The target is epoxyqueuosine reductase: MNLENQIKEFATVNGFQLFGVAGISDLEEVEFPEGRGLEKPSEFMKRAGIEDAKSIIILGMVIWDEGMNMAINAVGGDFSGGGSEYYNLYYEAIETRGWRVGDLIFRELGFKTVPSPTIHLKVAAHLAGLGFIGHNTQVITPEYGPRVRWIALFTTAPLEKGTPFTRDLCAEQPLCKDGSLCVKKCPYRAIIPGPSQGVEPGKKVIYDKCVVAHEFDPVADEKWQKYIRQITERGFMECTICNLSCPYGNIVDEKIAPAKRGQ

The starting binder is a nanobody: EVQLVESGGGLVQPGGSLRLSCAASGGIFSTSIMGWFRQAPGKEREFVAAIFVLFDETAYADSVKGRFTISADNSKNTAYLQMNSLKPEDTAVYYCAKGPFTPFADWGQGTLVTVSS

Here is the predicted structure of the unmutated complex.
Amino acid sequence: MNLENQIKEFATVNGFQLFGVAGISDLEEVEFPEGRGLEKPSEFMKRAGIEDAKSIIILGMVIWDEGMNMAINAVGGDFSGGGSEYYNLYYEAIETRGWRVGDLIFRELGFKTVPSPTIHLKVAAHLAGLGFIGHNTQVITPEYGPRVRWIALFTTAPLEKGTPFTRDLCAEQPLCKDGSLCVKKCPYRAIIPGPSQGVEPGKKVIYDKCVVAHEFDPVADEKWQKYIRQITERGFMECTICNLSCPYGNIVDEKIAPAKRGQ
Amino acid sequence: EVQLVESGGGLVQPGGSLRLSCAASGGIFSTSIMGWFRQAPGKEREFVAAIFVLFDETAYADSVKGRFTISADNSKNTAYLQMNSLKPEDTAVYYCAKGPFTPFADWGQGTLVTVSS
């Protein structure tokens, strides 16, 4: 089994459905949004002590809204007590699984590997050929649509980089011909129509209107409670409409579809 | 396992109408994308219409817009294609498909529609 396939196997057994390789210099050349806590690859490599990294591995974890809905509803508590708690569950899972993959690459293959949540993950996924940055600012994958979250691994493993994803999935979509559904269905009118690739997130999503992009505590302040979306009889979370309305990868596993009441 | 069963095809004169049905079993219908495609003899399969059931959002190929209407009935897990003002060039085997879109994951066996004098 070649090096790439061995690493893909580590990723698969650790709960990642997507794997790609981005070029360090390709991502270094991308203009990053100022003030978002994003690091260029060179900045991360210096800070993390991995300046001899040769490759950026991009791993994609498919997010099942129904699974989280069932967990929130079963506990009966307010896990959406701010979007931040629900948000943290995704990142804790991705980071833990990413660290496990990195450990396996080091222990089994001998290559230094450091996970990074701080580079521009969406652009890295696009450069790796994994998807198109759609009008909703998510990476739209052919297999799973926008229901993927990403982590990068910087590694000294010499891997062949992918090529940027070339299809414009939003332009190809008949259901979005007369305006993207993510734009039309946003209850807050927070998404500016048109392409997102190469556009800063703040210039594509109106942060004052989008509850997910506006980092506030909707439970602690009554004026923000109208932005919390009830997803089940007993459960609340941040808005997911721009992911749900995307025609691509709308349901990966039919038995984990969104709860009917929590639309 | 998702199964799709088309019905309603047949022989019809130009200017006539037919309604195709696609009964879906397995999986969740209400959040799905249902599509209709057709394949004429010696031609490649082409897109006809799609419906995002949850949002009741529809799309049509230019060649059928205004003549065909796609719809869905959640209570019956069934998608429909109402075909009006039929032309000889509409003659094809019509296939139902269920999302995700591009490629659709599940396909029916097809139903033949023949439009001739």
């Amino acid at each position: 089994m070649n090096l790439e396939n061995q690493i893909k196997e580590f990723a698969t057994v650790n709960g990642f459905q997507l794997f790609g390789v981005a070029g360090i210099s390709d991502l270094e050349e991308v203009e990053f949004p100022e003030g978002r806590g994003l690091e260029k690859p060179s900045e991360f490599m210096k800070r993390a002590g991995i300046e001899d990294a040769k490759s950026i591995i991009i791993l994609g974890m498919v997010i099942w809204d129904e699974g989280m809905n069932m967990a929130i509803n079963a506990v009966g508590g307010d896990f959406s007590g701010g979007g931040s708690e629900y948000y943290n569950l995704y990142y804790e899972a991705i980071e833990t699984r990413g660290w496990r993959v990195g450990d396996l690459i080091f222990r089994e293959l001998g290559f230094k590997t450091v996970p990074s949540p701080t580079i521009h993950l969406k652009v890295a996924a696009h450069l790796a050929g994994l998807g198109f940055i759609g009008h909703n600012t998510q990476v739209i994958t052919p297999e799973y649509g926008p229901r993927v979250r990403w982590i990068a691994l910087f590694t000294t493993a010499p891997l062949e980089k992918g090529t940027p994803f070339t299809r414009d999935l939003c332009a190809e979509q008949p259901l979005c011909k007369d305006g993207s559904l993510c734009v039309k269905k946003c209850p807050y009118r927070a998404i500016i129509p048109g392409p997102s690739q190469g556009v800063e997130p703040g210039k594509k999503v109106i942060y004052d209107k989008c509850v997910v992009a506006h980092e506030f505590d909707p439970v602690a302040d009554e004026k923000w409670q109208k932005y919390i979306r009830q997803i089940t009889e007993r459960g609340f979370m941040e808005c997911t409409i721009c992911n749900l309305s995307c025609p691509y990868g709308n349901i990966v596993d039919e038995k984990i579809a969104p709860a009917k009441r929590g639309q | 396992e998702v199964q799709l069963v088309e019905s309603g095809g047949g022989l019809v004169q130009p200017g006539g109408s037919l309604r195709l049905s696609c009964a879906a079993s397995g999986g969740i219908f209400s959040t799905s994308i249902m599509g209709w495609f057709r394949q004429a003899p010696g031609k490649e399969r082409e897109f006809v219409a799609a419906i995002f059931v949850l949002f009741d959002e529809t799309a049509y190929a230019d060649s059928v817009k205004g003549r065909f209407t796609i719809s869905a009935d959640n209570s019956k897990n069934t998608a429909y294609l109402q075909m009006n003002s039929l032309k000889p060039e509409d003659t094809a085997v019509y296939y139902c498909a269920k999302g995700p879109f591009t490629p659709f994951a599940d396909w029916g066996q097809g139903t033949l529609v023949t439009v001739s004098s």

The site combines target loops around Pro174, Leu175 and Pro247 with helical residues such as Leu181, Lys185, Ser245 and Ile251. In the starting model, the binder's CDR1 rests Ile33 against Leu175 and Pro247, while its CDR2 brings Phe52 and Phe55 to Ser245 and pairs Glu57 with target lysines. Its CDR3 reaches Gln173 and Pro174 through Phe101. Numbering runs sequentially along each chain, without an antibody scheme, and every residue numbered above 117 is the target's.

All structures and binding changes here are computed, and none has been confirmed by measurement. Each mutant is built on and compared with the current lead, initially the starting nanobody.

Would arginine in place of Ile33, with proline in place of Lys98, be a step backward for this binder? Yes, predicted binding worsens. Arg33 keeps the isoleucine's contact with target Pro247 and hydrogen bonds to the backbone there and at Gly249, but it gives up Leu175 and brings a positive charge near target Arg147. Position 98 in CDR3 makes no lasting contact either way. The binder shifts, and its Thr31 loses a backbone hydrogen bond to target Asn250. Charge repulsion or a proline-stiffened loop could each be responsible.

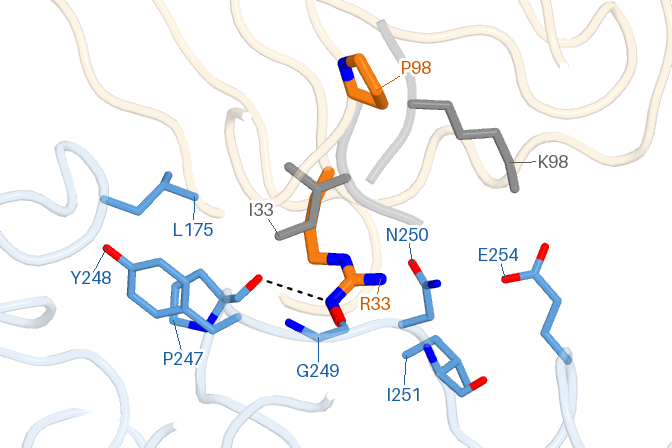
Arginine in place of Ile33 and proline in place of Lys98, with old side chains gray, new ones orange and target residues, including Leu175, Pro247 and Gly249, blue. In every panel, a dashed line is a polar contact in that particular model; the text goes by what most predictions agree on, which may be fewer bonds.

Is the mutant with alanine in place of Ile28 and tyrosine in place of Phe55 an improvement or a regression? Neither; it is predicted to perform on par, so the lead stays. In CDR1, Ile28 lies against target Glu254, whereas the short alanine only grazes Val252 and Asp253. Tyr55 holds on to target Lys185 and Ser245 but not Leu244. The surrendered contacts appear to matter little.

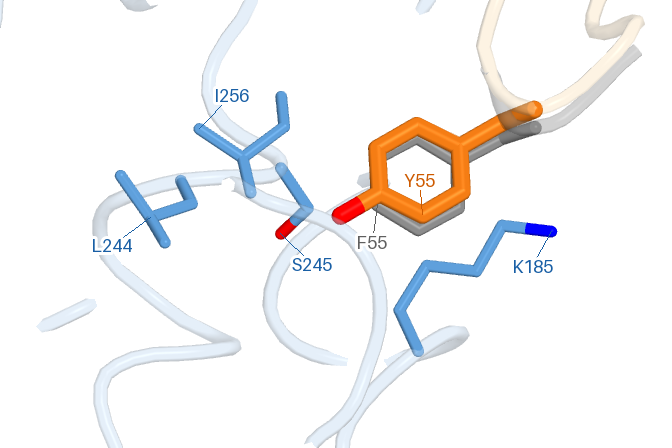
Tyrosine in place of Phe55, beside target Lys185, Leu244, Ser245 and Ile256.

If the current lead acquires leucine in place of Phe52, which way would binding move? Sharply downward, the prediction says. The CDR2 phenylalanine sits against target Ser245 and Pro247, and with leucine the binder cannot be placed reliably. Both side chains are hydrophobic, which suggests that this spot needs the reach or flat face of the ring.

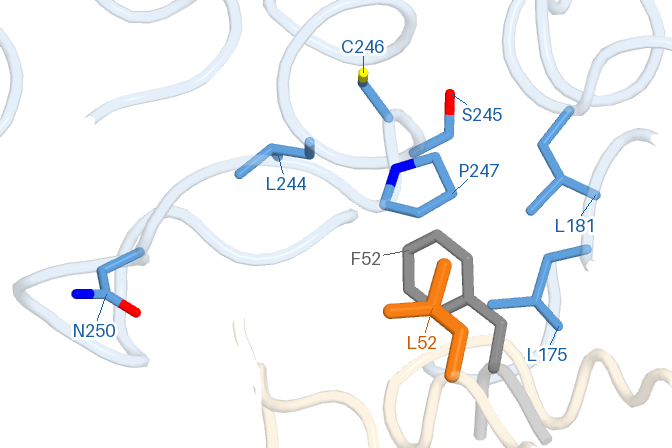
Leucine in place of Phe52, among target residues including Leu181, Ser245 and Pro247.

Does phenylalanine in place of Ile28, with tyrosine in place of Phe55, weaken or strengthen the association? It weakens it in the model. Phe28 leans on target Asp253 instead of Glu254, Tyr55 again lets go of Leu244, and binder Thr31 loses its backbone bond to Asn250. Since the same tyrosine is tolerated alongside Ala28, the bulky ring at 28 is the likelier cause.

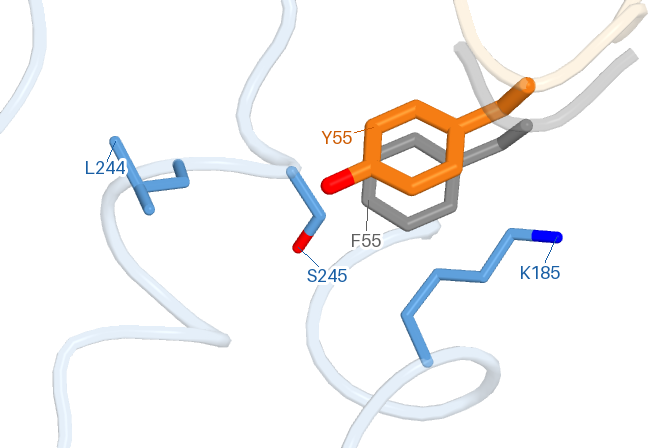
Tyrosine in place of Phe55, with target Lys185, Leu244 and Ser245.

Would glycine in place of Ala50 be a gain or a loss for binding? A predicted loss. Either residue at this CDR2 position merely brushes target Leu175, so local contacts do not explain the result. The bond from binder Thr31 to Asn250 disappears again, perhaps because glycine loosens the structure supporting the loops.

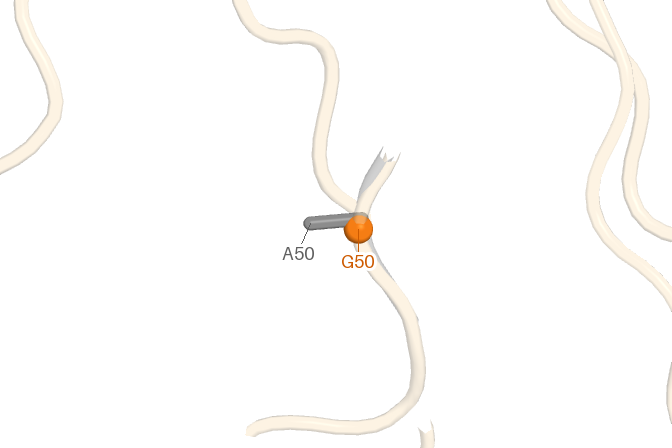
Glycine in place of Ala50, with no target residue near enough to draw.

Would lysine in place of Ala59 set this binder back? Yes, predicted binding worsens greatly. The small CDR2 alanine fits against target Pro174 and Leu175, while the lysine mutant finds no dependable binding position. A long, charged side chain probably has no room against this nonpolar patch.

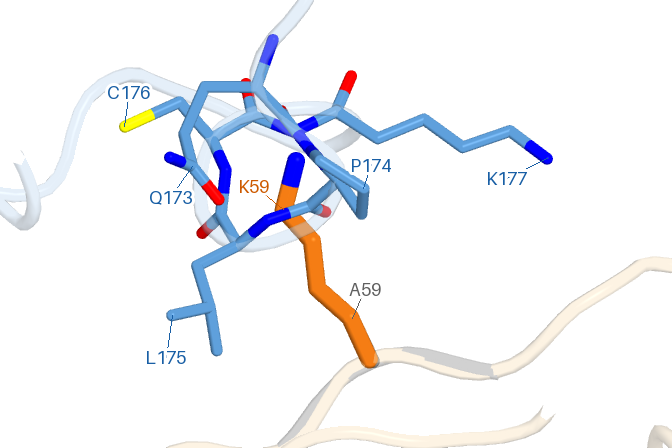
Lysine in place of Ala59, overlaid on the earlier design's pose near target Pro174, Leu175 and Lys177.

Is leucine in place of Phe104 an improvement or a regression over the current lead? A computed improvement, and this mutant becomes the lead. The CDR3 phenylalanine has no persistent target contact, but leucine settles against Ile251, a natural hydrophobic partner. Binder Pro100 gains contact with Tyr248 and a backbone hydrogen bond to Gln173, and Ala50 closes on Leu175, although Phe101 leaves Gln173 and Pro174. The smaller side chain may let CDR3 seat differently.

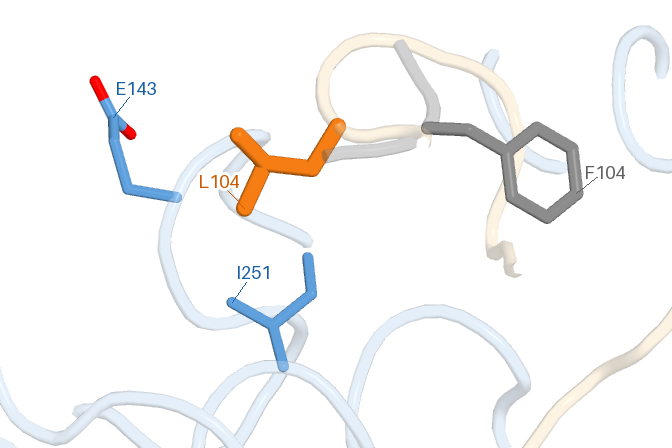
Leucine in place of Phe104, beside target Glu143 and Ile251.

Suppose the lead takes tyrosine in place of Phe55 and aspartate in place of Ala59: where would binding go? Steeply downward, by prediction. No trustworthy arrangement emerges to show what becomes of Phe55's contacts around target Ser245 or Ala59's with Pro174 and Leu175. The substitutions are not separated here, but the earlier lysine result casts suspicion on burying a charge at 59.

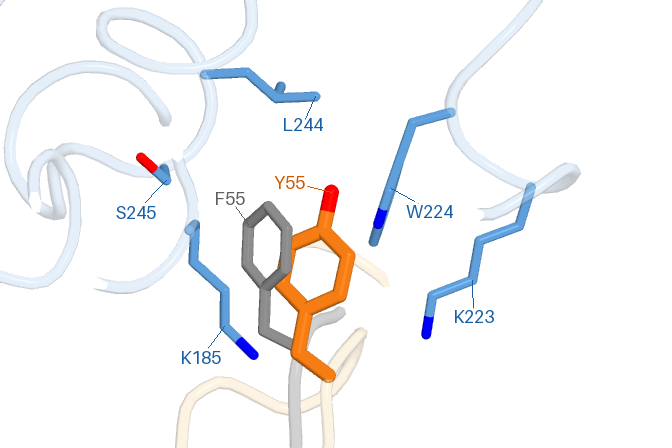
Tyrosine in place of Phe55, overlaid on the earlier design's pose near target Lys185, Trp224, Leu244 and Ser245.

Does threonine in place of Ile28, with leucine in place of Phe52, weaken or strengthen the association? It is predicted to weaken it severely. In the current lead, Ile28 makes a backbone hydrogen bond to target Glu254, and Phe52 presses on Leu181 and Ser245. The mutant has no convincing fit. Leucine at 52 has that effect alone in the starting binder, so the threonine need not be at fault.

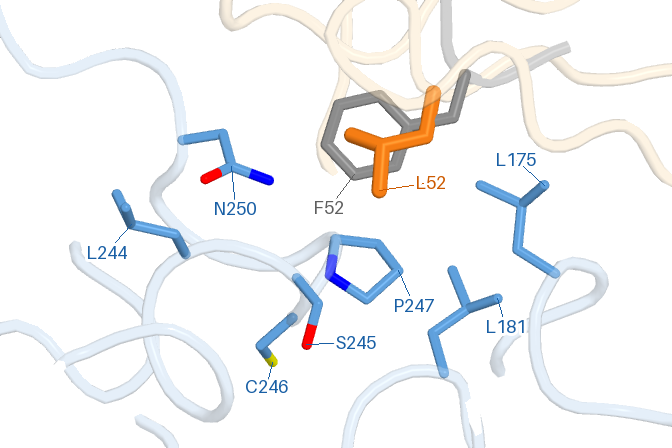
Leucine in place of Phe52, with target residues including Leu175, Leu181 and Ser245.

Would glycine in place of Ser32, with histidine in place of Gly99, be a gain or a loss? A modelled gain, and both substitutions are carried forward. Gly99 in CDR3 offers the target nothing steady, whereas histidine lies against Asn250 and Ile251 and hydrogen bonds to Glu254. Position 32 in CDR1 loses only a faint touch on Glu254. Binder Phe52 regains Pro247 and Phe101 returns to Gln173 and Pro174, while Pro100 gives up its recent contacts and Glu57 its salt bridge to Lys184. Filling space at 99 is a plausible explanation, though neither substitution is tested alone.

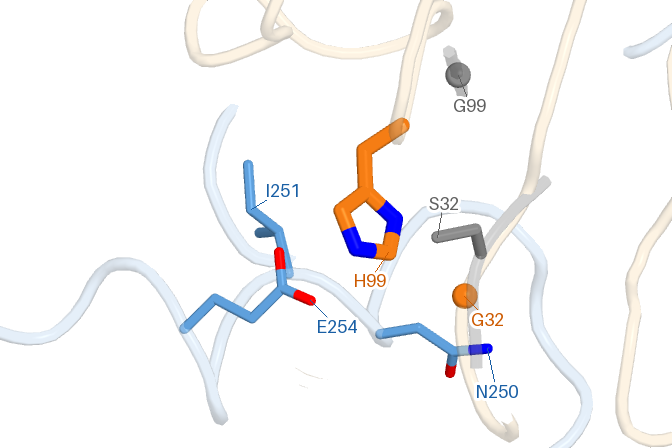
Histidine in place of Gly99 and glycine in place of Ser32, near target Asn250, Ile251 and Glu254.

Would valine in place of Ile33 be a step backward? No, the prediction is more like standing still, and the lead is unchanged. Valine is one carbon smaller but similarly branched, and it covers the same target residues, Leu175 and Pro247. Binder Phe52 adds a contact with Cys246 to no evident benefit.

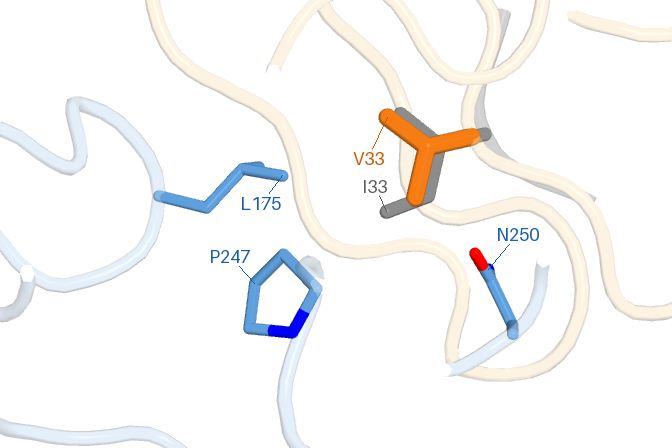
Valine in place of Ile33, beside target Leu175, Pro247 and Asn250.

Is the mutant with tryptophan in place of Phe101 an improvement or a regression? Neither; its computed binding is on par, and it is not kept. The larger CDR3 ring retains target Gln173, Pro174 and Tyr248 and also reaches Leu175, while binder His99 loses its hydrogen bond to Glu254. These effects may cancel, or phenylalanine may already cover what matters.

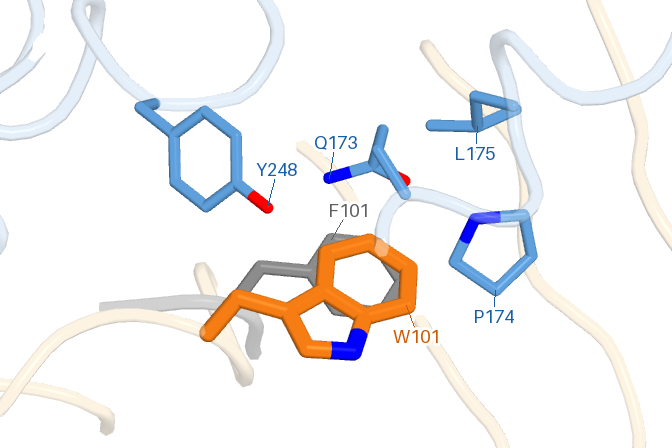
Tryptophan in place of Phe101, with target Gln173, Pro174, Leu175 and Tyr248.

If the current lead acquires alanine in place of Gly32 and valine in place of Ile33, which way would binding move? Upward, by prediction, and this becomes the new lead. Val33 again keeps target Leu175 and Pro247. Binder Thr31 now nestles against Asn250, Phe52 trades Asn250 for Cys246, and His99 loses its bond to Glu254. Because valine alone is neutral, the alanine appears to make the difference, at least alongside Val33. Like the glycine, it has no stable target contact, so it may act by steadying the CDR1 backbone.

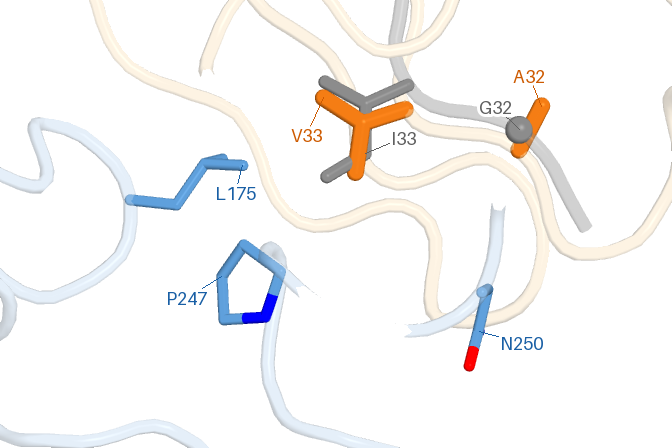
Valine in place of Ile33 and alanine in place of Gly32, near target Leu175, Pro247 and Asn250.

Does aspartate in place of Glu57 weaken or strengthen the association? It does neither in the model, so glutamate stays. The shorter CDR2 acid no longer lies along target Lys185, but it keeps the salt bridge to it and the contact with Leu181. Charge seems to count for more than length here.

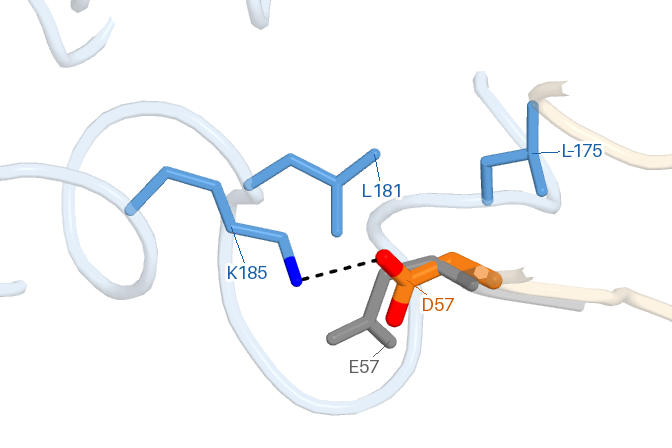
Aspartate in place of Glu57, beside target Leu175, Leu181 and Lys185.

Would tryptophan in place of Thr102 be a gain or a loss for binding? A predicted loss. The CDR3 threonine only skims target Pro142, Glu143, Tyr248 and Ile251. Tryptophan presses on Glu143, Gly249, Asn250 and Lys255 and hydrogen bonds to the Glu143 backbone, and binder Glu57 and His99 gain polar contacts too. However, Ile28 parts from target Asp253, and Thr31 loses both its packing and its backbone bond with Asn250. The big ring seems to win its contacts at CDR1's expense.

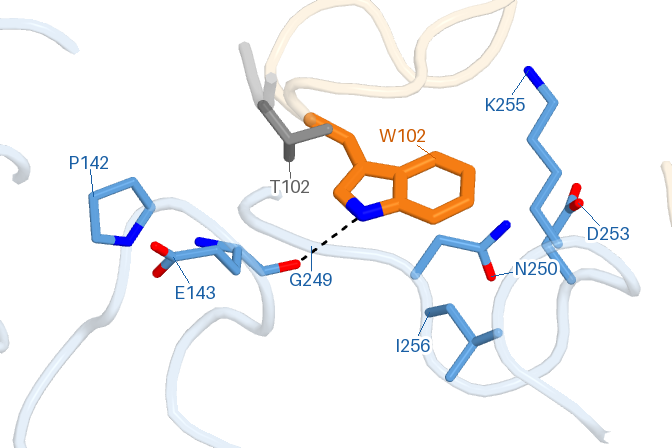
Tryptophan in place of Thr102, among target residues including Glu143, Gly249, Asn250 and Lys255.

Would leucine in place of Phe55 be a step backward for this binder? No, expected binding stands about still, and the lead is retained. Leucine keeps target Lys185 and Ser245 and exchanges Leu244 for Leu181. Binder Leu54 also leaves Leu244, while Phe52 picks up Leu175. Unlike position 52, this CDR2 position apparently does not need a ring.

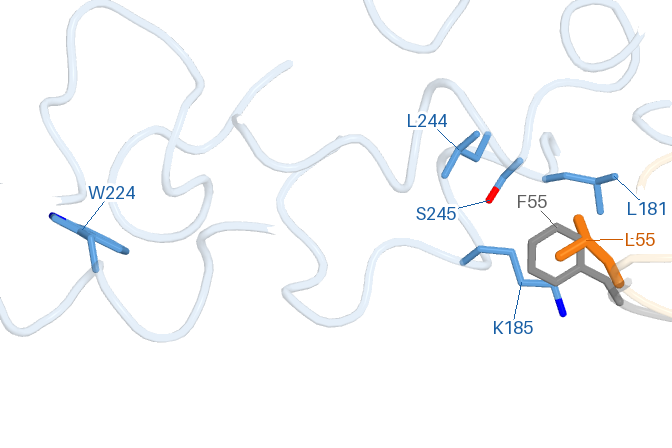
Leucine in place of Phe55, with target residues including Leu181, Lys185, Leu244 and Ser245.

Is leucine in place of Ser30, with asparagine in place of Asp106, an improvement or a regression? Neither; predicted binding is level, and the pair is not adopted. Ser30 in CDR1 has no regular partner, and leucine only glances off target Tyr227. In CDR3, the neutral asparagine removes a repulsion with target Glu254 but also a salt bridge with Lys255, possibly an even trade. Binder Phe52 also loses Cys246.

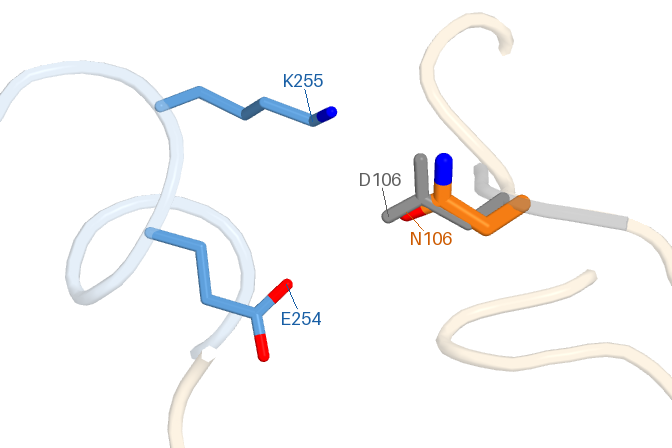
Asparagine in place of Asp106, beside target Glu254 and Lys255.

The best design has alanine in place of Ser32, valine in place of Ile33, histidine in place of Gly99 and leucine in place of Phe104. Its interface is modelled with confidence, and it is predicted to bind far better than the starting nanobody.

Its sequence is: EVQLVESGGGLVQPGGSLRLSCAASGGIFSTAVMGWFRQAPGKEREFVAAIFVLFDETAYADSVKGRFTISADNSKNTAYLQMNSLKPEDTAVYYCAKHPFTPLADWGQGTLVTVSS

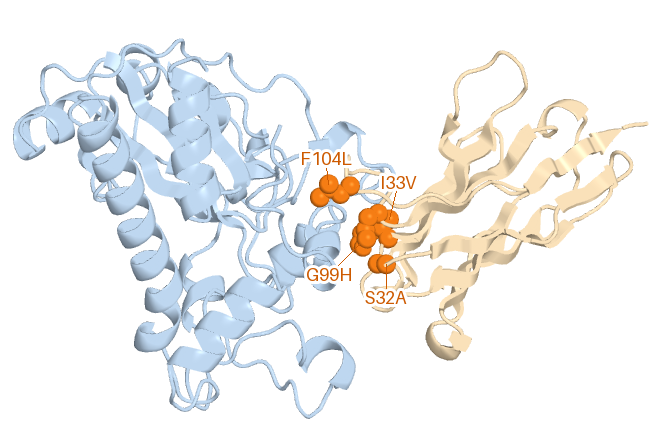
The whole final complex, with the target pale blue, the binder pale orange and side chains that differ from the start as orange spheres.

Against this target, the predictions favor a closely fitted hydrophobic center: the binder's Phe52 ring against Leu181 and Ser245 to Pro247, valine or isoleucine at 33 against Leu175 and Pro247, and alanines at 50 and 59 beside Leu175. In CDR3 they favor leucine at 104 against target Ile251, an aromatic at 101 over Pro174 and, as part of a paired substitution, histidine at 99 beside Asn250. Alanine is preferred to glycine at 32 alongside Val33. Binder position 55 accepts phenylalanine or leucine, and 57 takes either acid opposite target Lys185.

The predictions disfavor leucine at 52, charge at 59, glycine at 50, arginine at 33 combined with proline at 98, tryptophan at 102 and probably a large ring at 28. They also favor preserving the backbone hydrogen bond from binder Thr31 to target Asn250, whose loss repeatedly accompanies weaker computed binding, even when new contacts form elsewhere.